# Designing a minibinder against a ribonuclease P protein

An arginine stands out at this site, met by binder side chains and backbone alike. It belongs to the protein component of ribonuclease P from an unclassified Elusimicrobiota bacterium, a target whose site mixes basic residues with an aromatic patch. The binder is an 84-residue miniprotein.

Target sequence: MAPDAGAVRYTFSYDERLHRDRDFQHVFKKGRKLVHPALFIYVYRRPEGGEARRLGLVTSRKVGSAVKRNRLKRRLREIFRLNKHNLAPGIDIIFVLRSAAVSLDYRQLSEIVMGLFAKAGAVL

Starting binder: QSLEEDFKILVSSFSKNVYLALYNLHKFEPEDFDEAEKEGIISKESAEFFKNLYRDFFEPSNIERGEEYEKEMRRRFEEFLASQ

A model of the two together, with the target as the first chain:
Amino acid sequence: MAPDAGAVRYTFSYDERLHRDRDFQHVFKKGRKLVHPALFIYVYRRPEGGEARRLGLVTSRKVGSAVKRNRLKRRLREIFRLNKHNLAPGIDIIFVLRSAAVSLDYRQLSEIVMGLFAKAGAVL
Amino acid sequence: QSLEEDFKILVSSFSKNVYLALYNLHKFEPEDFDEAEKEGIISKESAEFFKNLYRDFFEPSNIERGEEYEKEMRRRFEEFLASQ
């Protein structure tokens, strides 16, 4: 769905991704962890603030093939991309995809993700 | 990447940084340790160690992470290495 002209962007840029091992380690150390059978979430509010919401993704081996892992990652990125404007700025998020996520359709996954965002206090 | 290679990466990461080890531990589910034992990649004792570590340090929601968490996880891993 295209956004309103000039107001909202639904892109997913390089600056919205966790890249360095050190960034993941900080989030694992300091982030608030919430658990669902299909996926875990870590949310870390950066003390320096900023506007970007950054996303990191980890998949368990039990998700299966590279094709299945990449498909789930793409779905998570799309859910983030479409909903990031509802999230507090200056946060780092890691999703850990579990094997139970493989059987979920897009809507089911999205509902779980949005529920976890709410429980983690990440929603504006 | 094969189960054996991922397991070697997990083990080596403990000597570097607890949170790098935790990152790599997220790539496993408890059943992987049982599978590694059945395939002869690790001993029964090793499989139990990693399942217990997973249960105690990874599975709990809202477990406080920091100096005590790091010290205890590292202490357990050092004991594991000494038992090899």

All structures here, and every rise or fall in binding, come from computation and have not been checked by measurement. Each variant makes substitutions in the binder and is compared with the incumbent, the best design so far.

## 1. Tyr19 and Glu64

Binder Tyr19 lies against target Gln25, Phe28 and Lys29, while Glu64 has no steady partner. What happens on changing tyrosine 19 to aspartate and glutamate 64 to threonine?

Prediction: Binding is reduced, and the starting design stays. Asp19 keeps Gln25 and forms a salt bridge with Lys29 but leaves Phe28, while Thr64 only grazes the target. The new charge pair may not repay the lost aromatic packing.

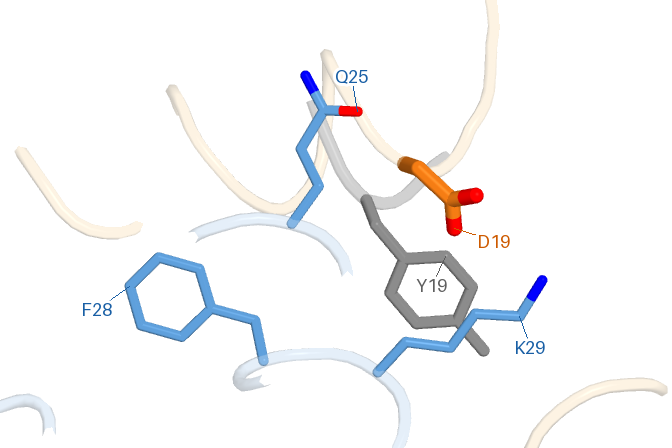
Tyrosine 19 to aspartate near target Gln25, Phe28 and Lys29, with the old side chain gray, the new one orange and the target blue. Each close-up shows one of several predicted models, with close polar atoms joined by dashes; the text counts only contacts that most of the models share.

## 2. Leu3 and Glu59

Leu3, in the binder's first helix, rests on target Arg61, and loop residue Glu59 brushes target Lys33 and Val35. How does the design take leucine 3 to glutamate with glutamate 59 to tryptophan?

Prediction: Binding is greatly reduced, and the variant has no reliable docking position. Glutamate might seem a natural partner for arginine, but either the lost leucine or the bulky tryptophan could be responsible.

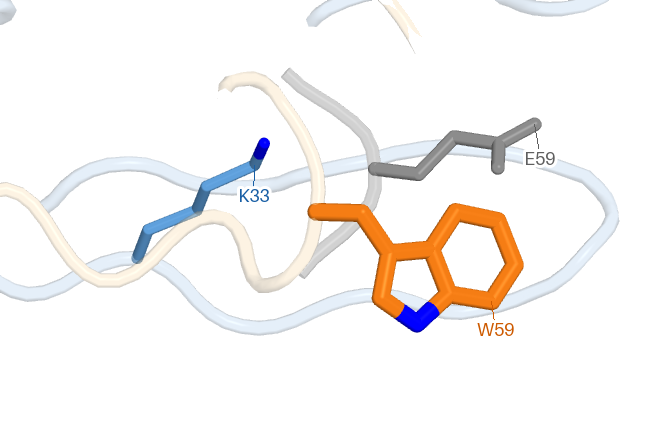
Glutamate 59 to tryptophan near target Lys33, overlaid on the earlier pose.

## 3. Pro60 and Arg65

In the same binder loop, Pro60 skims target Lys33, and Arg65 hydrogen-bonds to the backbone of target Phe28 and Gly31. What follows from proline 60 to serine and arginine 65 to aspartate?

Prediction: This pair reduces predicted binding. Ser60 stays marginal, Asp65 has no steady contact, and binder Glu70 loses its salt bridge to target Lys29. A likely factor is that aspartate cannot donate side-chain hydrogen bonds to backbone carbonyls.

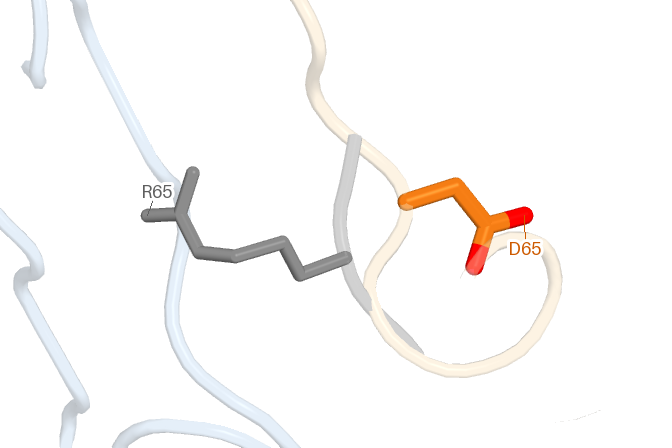
Arginine 65 to aspartate, with the old binder overlaid on the new pose and no target residue close enough to draw.

## 4. Glu29 and Ser61

Binder Glu29 sits in a loop among target Ser60, Lys62, Arg98 and Ser99, hydrogen-bonding to both serines. Binder Ser61 lightly touches target Lys33 and Val35. What about glutamate 29 to serine with serine 61 to leucine?

Prediction: Predicted binding is sharply reduced, leaving the placement uncertain. Serine lacks the reach and charge that seem to suit this basic, polar pocket, though the leucine may contribute.

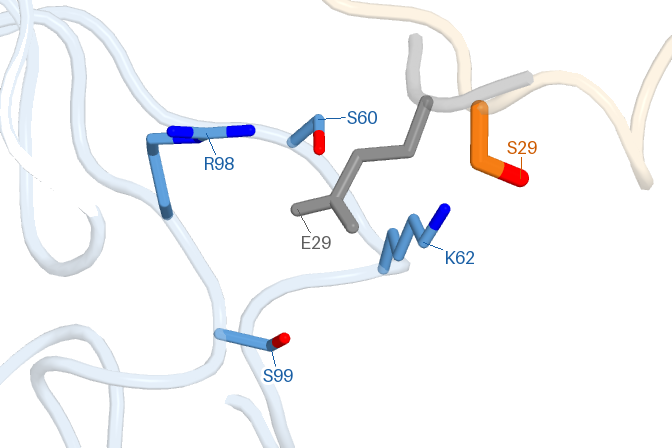
Glutamate 29 to serine among target Ser60, Lys62, Arg98 and Ser99.

## 5. His26, Glu29 and Phe58

Binder His26, in the second helix, nestles against target Phe28, Tyr42 and Val96 and hydrogen-bonds to Tyr42. Glu29 occupies its polar pocket, and Phe58 meets target Phe40 and, through its backbone, Lys33. What comes of histidine 26 to serine, glutamate 29 to lysine and phenylalanine 58 to tyrosine?

Prediction: Binding is heavily reduced, with no dependable model of the complex. Removing the histidine ring and placing a positive charge near target Lys62 and Arg98 are both plausible causes.

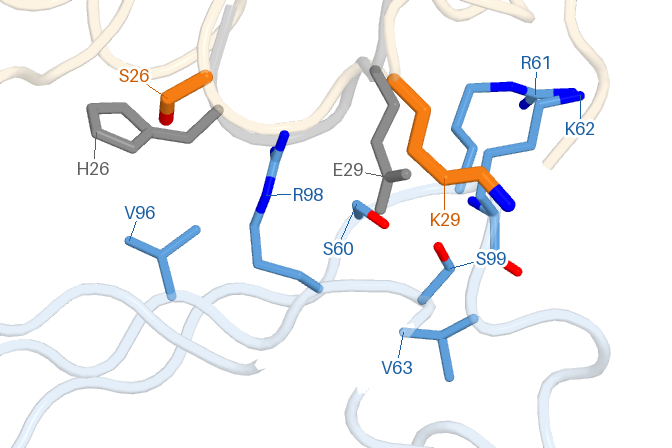
Histidine 26 to serine and glutamate 29 to lysine, overlaid on the earlier pose near target Ser60, Lys62, Val96, Arg98 and Ser99.

## 6. Phe7, Phe58 and Arg65

Binder Phe7 has no steady target contact, Phe58 meets target Phe40 and Lys33, and Arg65 bonds to the backbone of target Phe28 and Gly31. How do phenylalanine 7 to isoleucine, phenylalanine 58 to isoleucine and arginine 65 to asparagine fare together?

Prediction: Binding is improved, and this variant becomes the incumbent, carrying all three substitutions forward. Ile7 stays off the interface, Ile58 preserves the old contacts, and Asn65 keeps the Phe28 bond while leaning on target Lys29. Binder Phe57 and Pro60 gain backbone bonds to target Lys33, and His26 reaches target Phe40. The loop may fit more closely, but no single substitution can be credited.

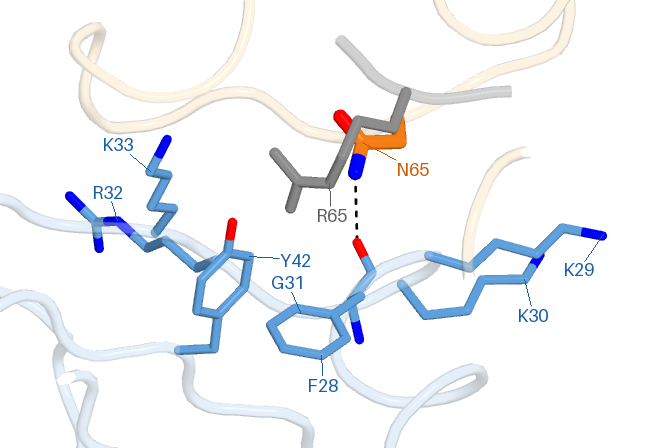
Arginine 65 to asparagine beside target Phe28, Lys29, Lys30 and Gly31.

## 7. Tyr19, Phe57 and Tyr69

Binder Tyr19 covers target Gln25, Phe28 and Lys29, Phe57 bonds through its backbone to target Lys33, and Tyr69 has no steady partner. What results from tyrosine 19 to aspartate, phenylalanine 57 to valine and tyrosine 69 to methionine?

Prediction: Binding is essentially unchanged, so variant 6 remains the incumbent. Asp19 trades its packing for a salt bridge to Lys29, and Val57 keeps the backbone bond. Met69 now lies against target Lys33 and Tyr42, and binder Gly66 and Glu67 engage Lys29, perhaps offsetting the lost tyrosine contacts.

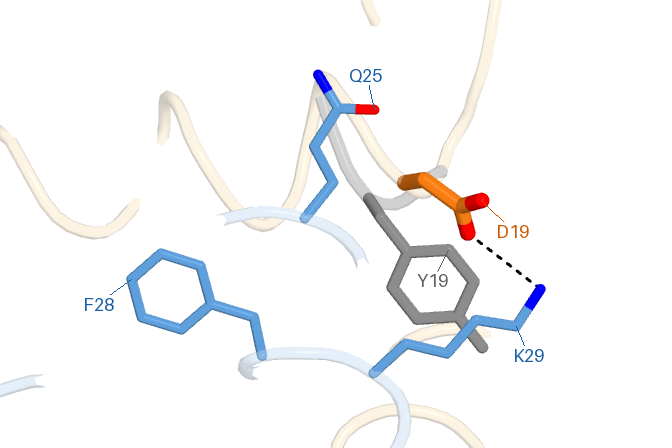
Tyrosine 19 to aspartate near target Gln25, Phe28 and Lys29.

## 8. Tyr19 and Phe28

The binder's own Phe28 leans on target Arg61 and makes a backbone hydrogen bond to target Arg98. With Tyr19 still against target Gln25, Phe28 and Lys29, what do tyrosine 19 to aspartate and phenylalanine 28 to leucine do?

Prediction: They leave predicted binding reduced. Asp19 again pairs with Lys29 and abandons target Phe28, while Leu28 keeps Arg61 but loses the Arg98 bond. New contacts from binder residues 62 to 64 apparently fail to compensate.

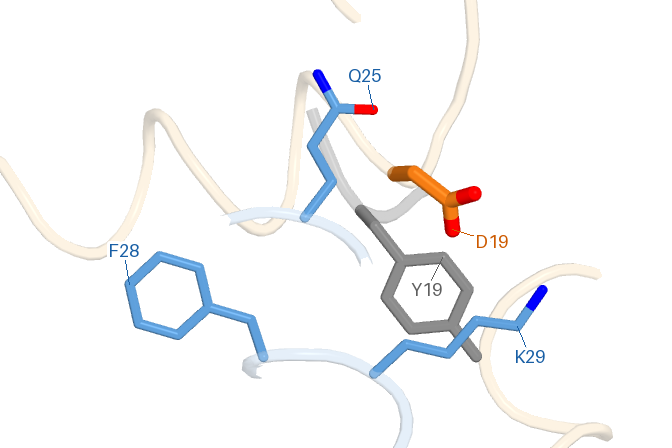
Tyrosine 19 to aspartate beside target Gln25, Phe28 and Lys29.

## 9. Glu29 and Asn65

Binder Glu29 hydrogen-bonds to target Ser60 and Ser99, and Asn65 touches target Lys29 and the backbone of Phe28. What is the effect of glutamate 29 to aspartate with asparagine 65 to tyrosine?

Prediction: Binding is greatly reduced, and the binder cannot be placed with confidence. Aspartate retains the charge but may be too short to reach the serines; alternatively, tyrosine may crowd the target backbone.

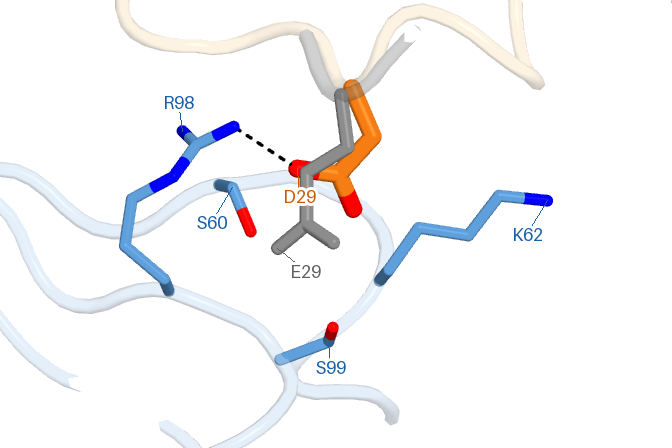
Glutamate 29 to aspartate among target Ser60, Lys62, Arg98 and Ser99.

## 10. Glu31, Tyr69 and Glu70

Binder Glu31 grazes target Lys62, Glu70 grazes target Lys29, and Tyr69 has no steady contact. What happens with glutamate 31 to serine, tyrosine 69 to methionine and glutamate 70 to isoleucine?

Prediction: The result is reduced binding. The substituted positions remain peripheral, and binder Tyr19 slips off target Phe28. Direct contacts explain little, though removing acids near lysines may weaken longer-range attraction.

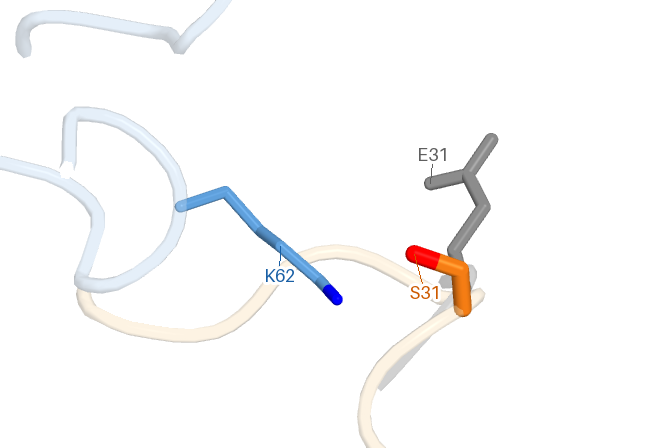
Glutamate 31 to serine near target Lys62.

## 11. Lys27 and Glu59

Binder Lys27 shares a backbone hydrogen bond with target Arg61, and Glu59 brushes target Lys33 and Val35. How does the complex respond to lysine 27 to asparagine and glutamate 59 to lysine?

Prediction: Binding is strongly reduced. Both positions keep their contacts, and although binder Tyr23 loses target Val58, the contacts do not account for so large a drop. Reversing a charge near Lys33 may introduce repulsion.

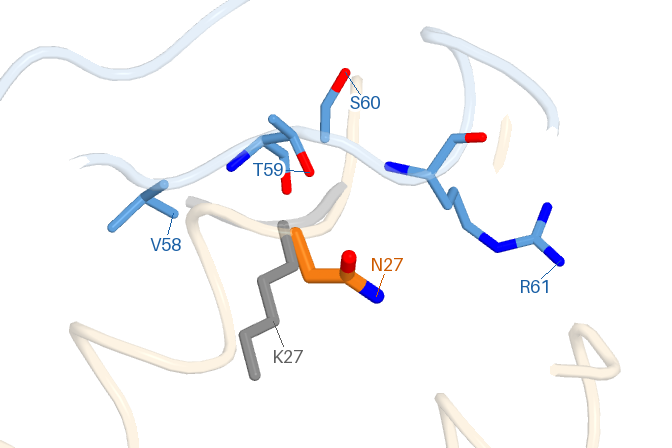
Lysine 27 to asparagine beside target Val58, Thr59, Ser60 and Arg61.

## 12. Tyr19 and Ile58

Binder Tyr19 rests on target Gln25, Phe28 and Lys29, while Ile58 meets target Phe40 and bonds through its backbone to Lys33. What about tyrosine 19 to glutamine with isoleucine 58 to glutamate?

Prediction: A large reduction in binding follows, with no trustworthy pose. Since variant 7 tolerates losing Tyr19, suspicion falls more on placing a carboxylate against the nonpolar Phe40.

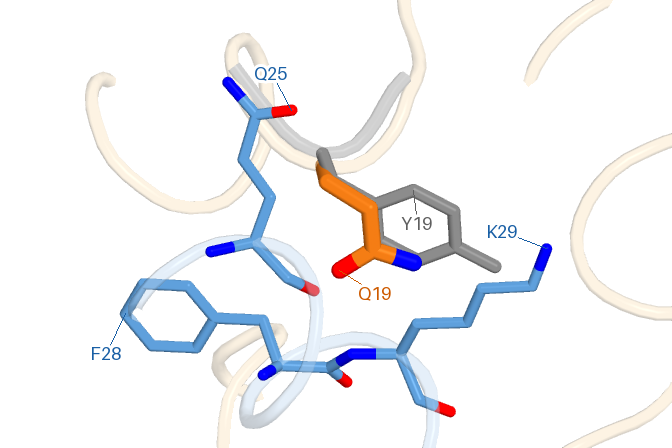
Tyrosine 19 to glutamine, overlaid on the earlier pose near target Gln25, Phe28 and Lys29.

## 13. Phe28, Glu31 and Pro60

Binder Phe28 contacts target Arg61 and Arg98, Glu31 skims target Lys62, and Pro60 has a backbone bond to target Lys33. What comes of phenylalanine 28 to leucine, glutamate 31 to serine and proline 60 to serine?

Prediction: Binding is reduced, even though binder Glu59 gains a salt bridge to Arg98. The serines preserve the earlier contacts, but Leu28 loses the backbone bond to Arg98, as in variant 8. The aromatic ring may help position this loop.

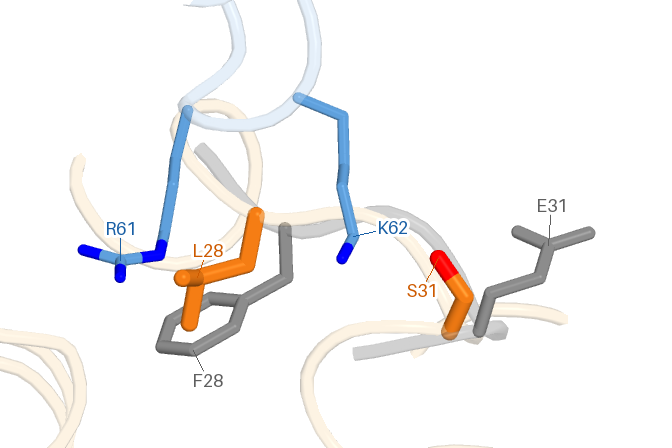
Phenylalanine 28 to leucine and glutamate 31 to serine near target Arg61 and Lys62.

## 14. Glu31, Ser61 and Glu70

Binder Ser61 now lies against target Leu34 and Val35, while Glu31 and Glu70 lightly touch target Lys62 and Lys29, respectively. How do glutamate 31 to tryptophan, serine 61 to tyrosine and glutamate 70 to tryptophan fare?

Prediction: Binding is severely reduced, and the docking becomes uncertain. Crowding at position 61 would fit variant 4 too, but the loss of two acids is another candidate.

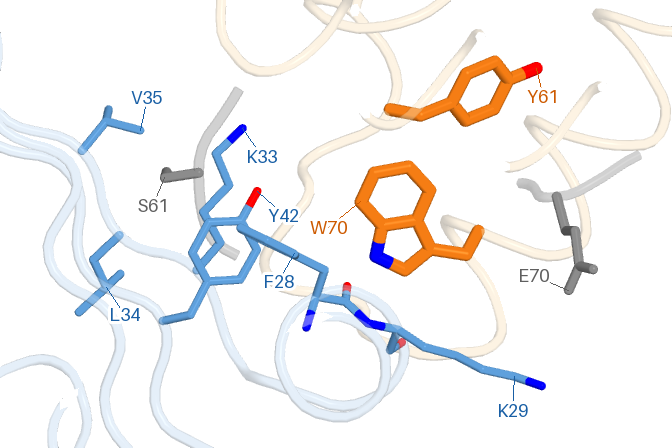
Serine 61 to tyrosine and glutamate 70 to tryptophan, overlaid on the earlier pose near target Lys29, Lys33, Leu34 and Val35.

## 15. Ser2 and Leu3

At the binder's amino terminus, Ser2 grazes target Arg61 and Leu3 rests against it. What do serine 2 to leucine and leucine 3 to methionine bring?

Prediction: They reduce predicted binding. Both positions touch Arg61 as before, and binder Asn62 and Ile63 even gain contacts with target Leu34 and Lys33, so the contacts leave this result unexplained.

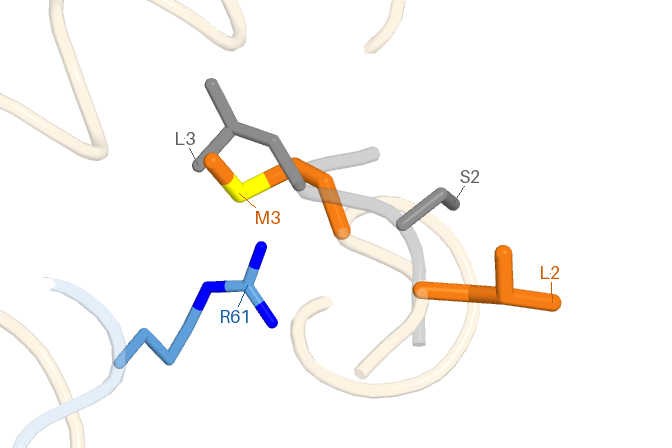
Serine 2 to leucine and leucine 3 to methionine beside target Arg61.

## 16. Lys27, Asp32 and Asn65

Binder Lys27 has its backbone bond to target Arg61, Asp32 forms salt bridges with target Arg61 and Lys62, and Asn65 meets target Phe28 and Lys29. What follows from lysine 27 to isoleucine, aspartate 32 to tyrosine and asparagine 65 to aspartate?

Prediction: Binding is greatly reduced, with no convincing placement. Tyrosine cannot replace the salt bridges and aspartate lacks asparagine's hydrogen-bond donor, so several causes are possible.

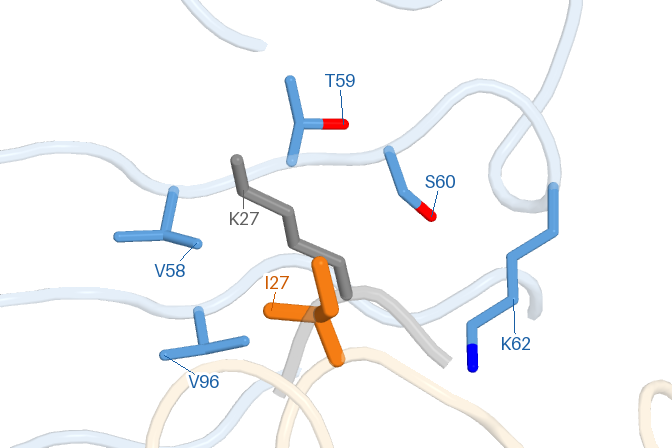
Lysine 27 to isoleucine near target Val58, Thr59, Ser60, Lys62 and Val96.

## 17. Tyr19 and His26

Binder Tyr19 covers target Gln25, Phe28 and Lys29. His26 fits among target Phe28, Phe40, Tyr42 and Val96, hydrogen-bonding to Tyr42. What happens with tyrosine 19 to leucine and histidine 26 to alanine?

Prediction: Predicted binding is sharply reduced, and the pose is unreliable. Alanine would leave the aromatic patch uncovered and remove the hydrogen bond, an explanation consistent with variant 5 but not isolated by either.

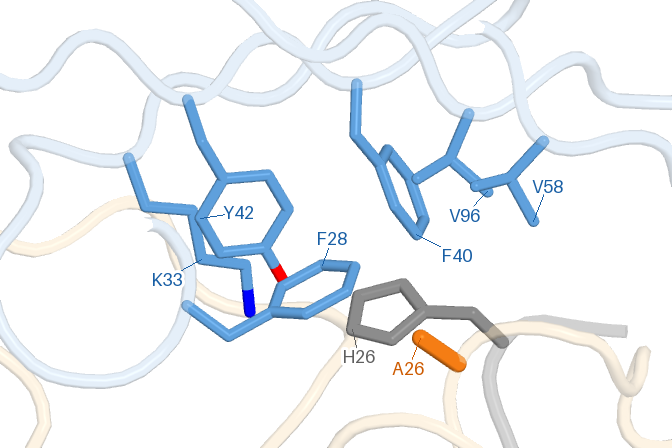
Histidine 26 to alanine among target Phe28, Phe40, Tyr42 and Val96.

## 18. Asp6 and Glu64

Asp6, in the binder's first helix, touches target Arg61 and forms a salt bridge with it, while Glu64 has no steady partner. What results from aspartate 6 to glutamine and glutamate 64 to threonine?

Prediction: Binding is improved, and both substitutions enter the new incumbent. Gln6 lies against Arg61 with a hydrogen bond replacing the salt bridge, and Thr64 settles on target Lys30. Binder Asn62 and Ile63 engage target Leu34 and Lys33, which may help, although similar contacts also arise in variants 8, 11 and 15. Thr64 appears in variant 1 as well, so its value is uncertain.

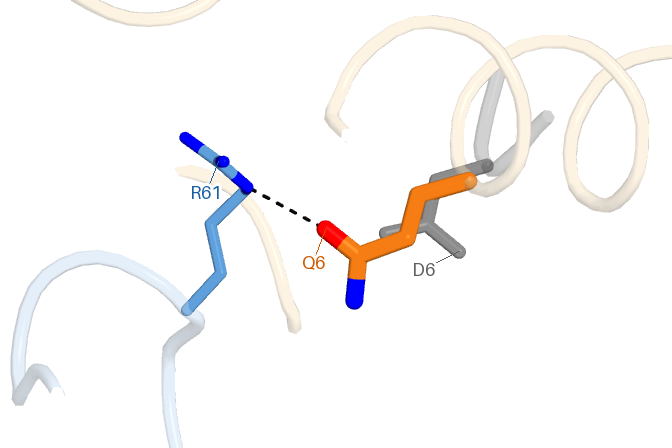
Aspartate 6 to glutamine beside target Arg61.

## What this target wants

The overall best is variant 18, with Gln6, Ile7, Ile58, Thr64 and Asn65. Its predicted binding is greatly improved over the start, and its interface is modelled with confidence.

Final binder: QSLEEQIKILVSSFSKNVYLALYNLHKFEPEDFDEAEKEGIISKESAEFFKNLYRDFIEPSNITNGEEYEKEMRRRFEEFLASQ

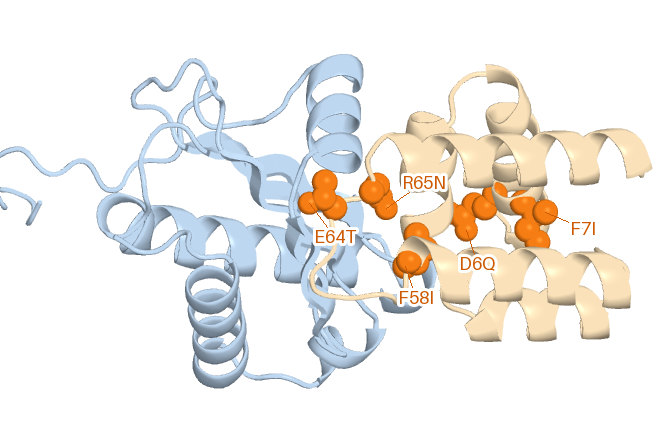
The final complex, with the target pale blue, the binder pale orange and side chains that differ from the start as orange spheres.

Because substitutions come in groups, the lessons for single positions are inferences. The predictions favor covering the target's aromatic patch of Phe24, Phe28, Phe40 and Tyr42 with binder Tyr19, Leu22, Tyr23, His26 and a nonpolar residue at 58. Histidine supplies both a ring and a hydrogen bond, while Tyr19 appears replaceable when other contacts compensate.

Around target Arg61, Lys62 and Arg98, they favor a full-length glutamate at binder position 29, acids at 32 and 35, and retaining Leu3, Lys27 and Phe28. A neutral glutamine serves at 6. Along target residues 28 to 35, they favor a close-fitting binder loop rich in backbone hydrogen bonds, with Pro60, a small residue at 61 and a compact donor such as asparagine at 65.

The predictions argue against shrinking binder His26 or Glu29, adding bulk at 61, placing an acid at 58 or 65, and removing the peripheral glutamates at 31, 59 and 70. Even on this basic surface, a new salt bridge does not guarantee better predicted binding.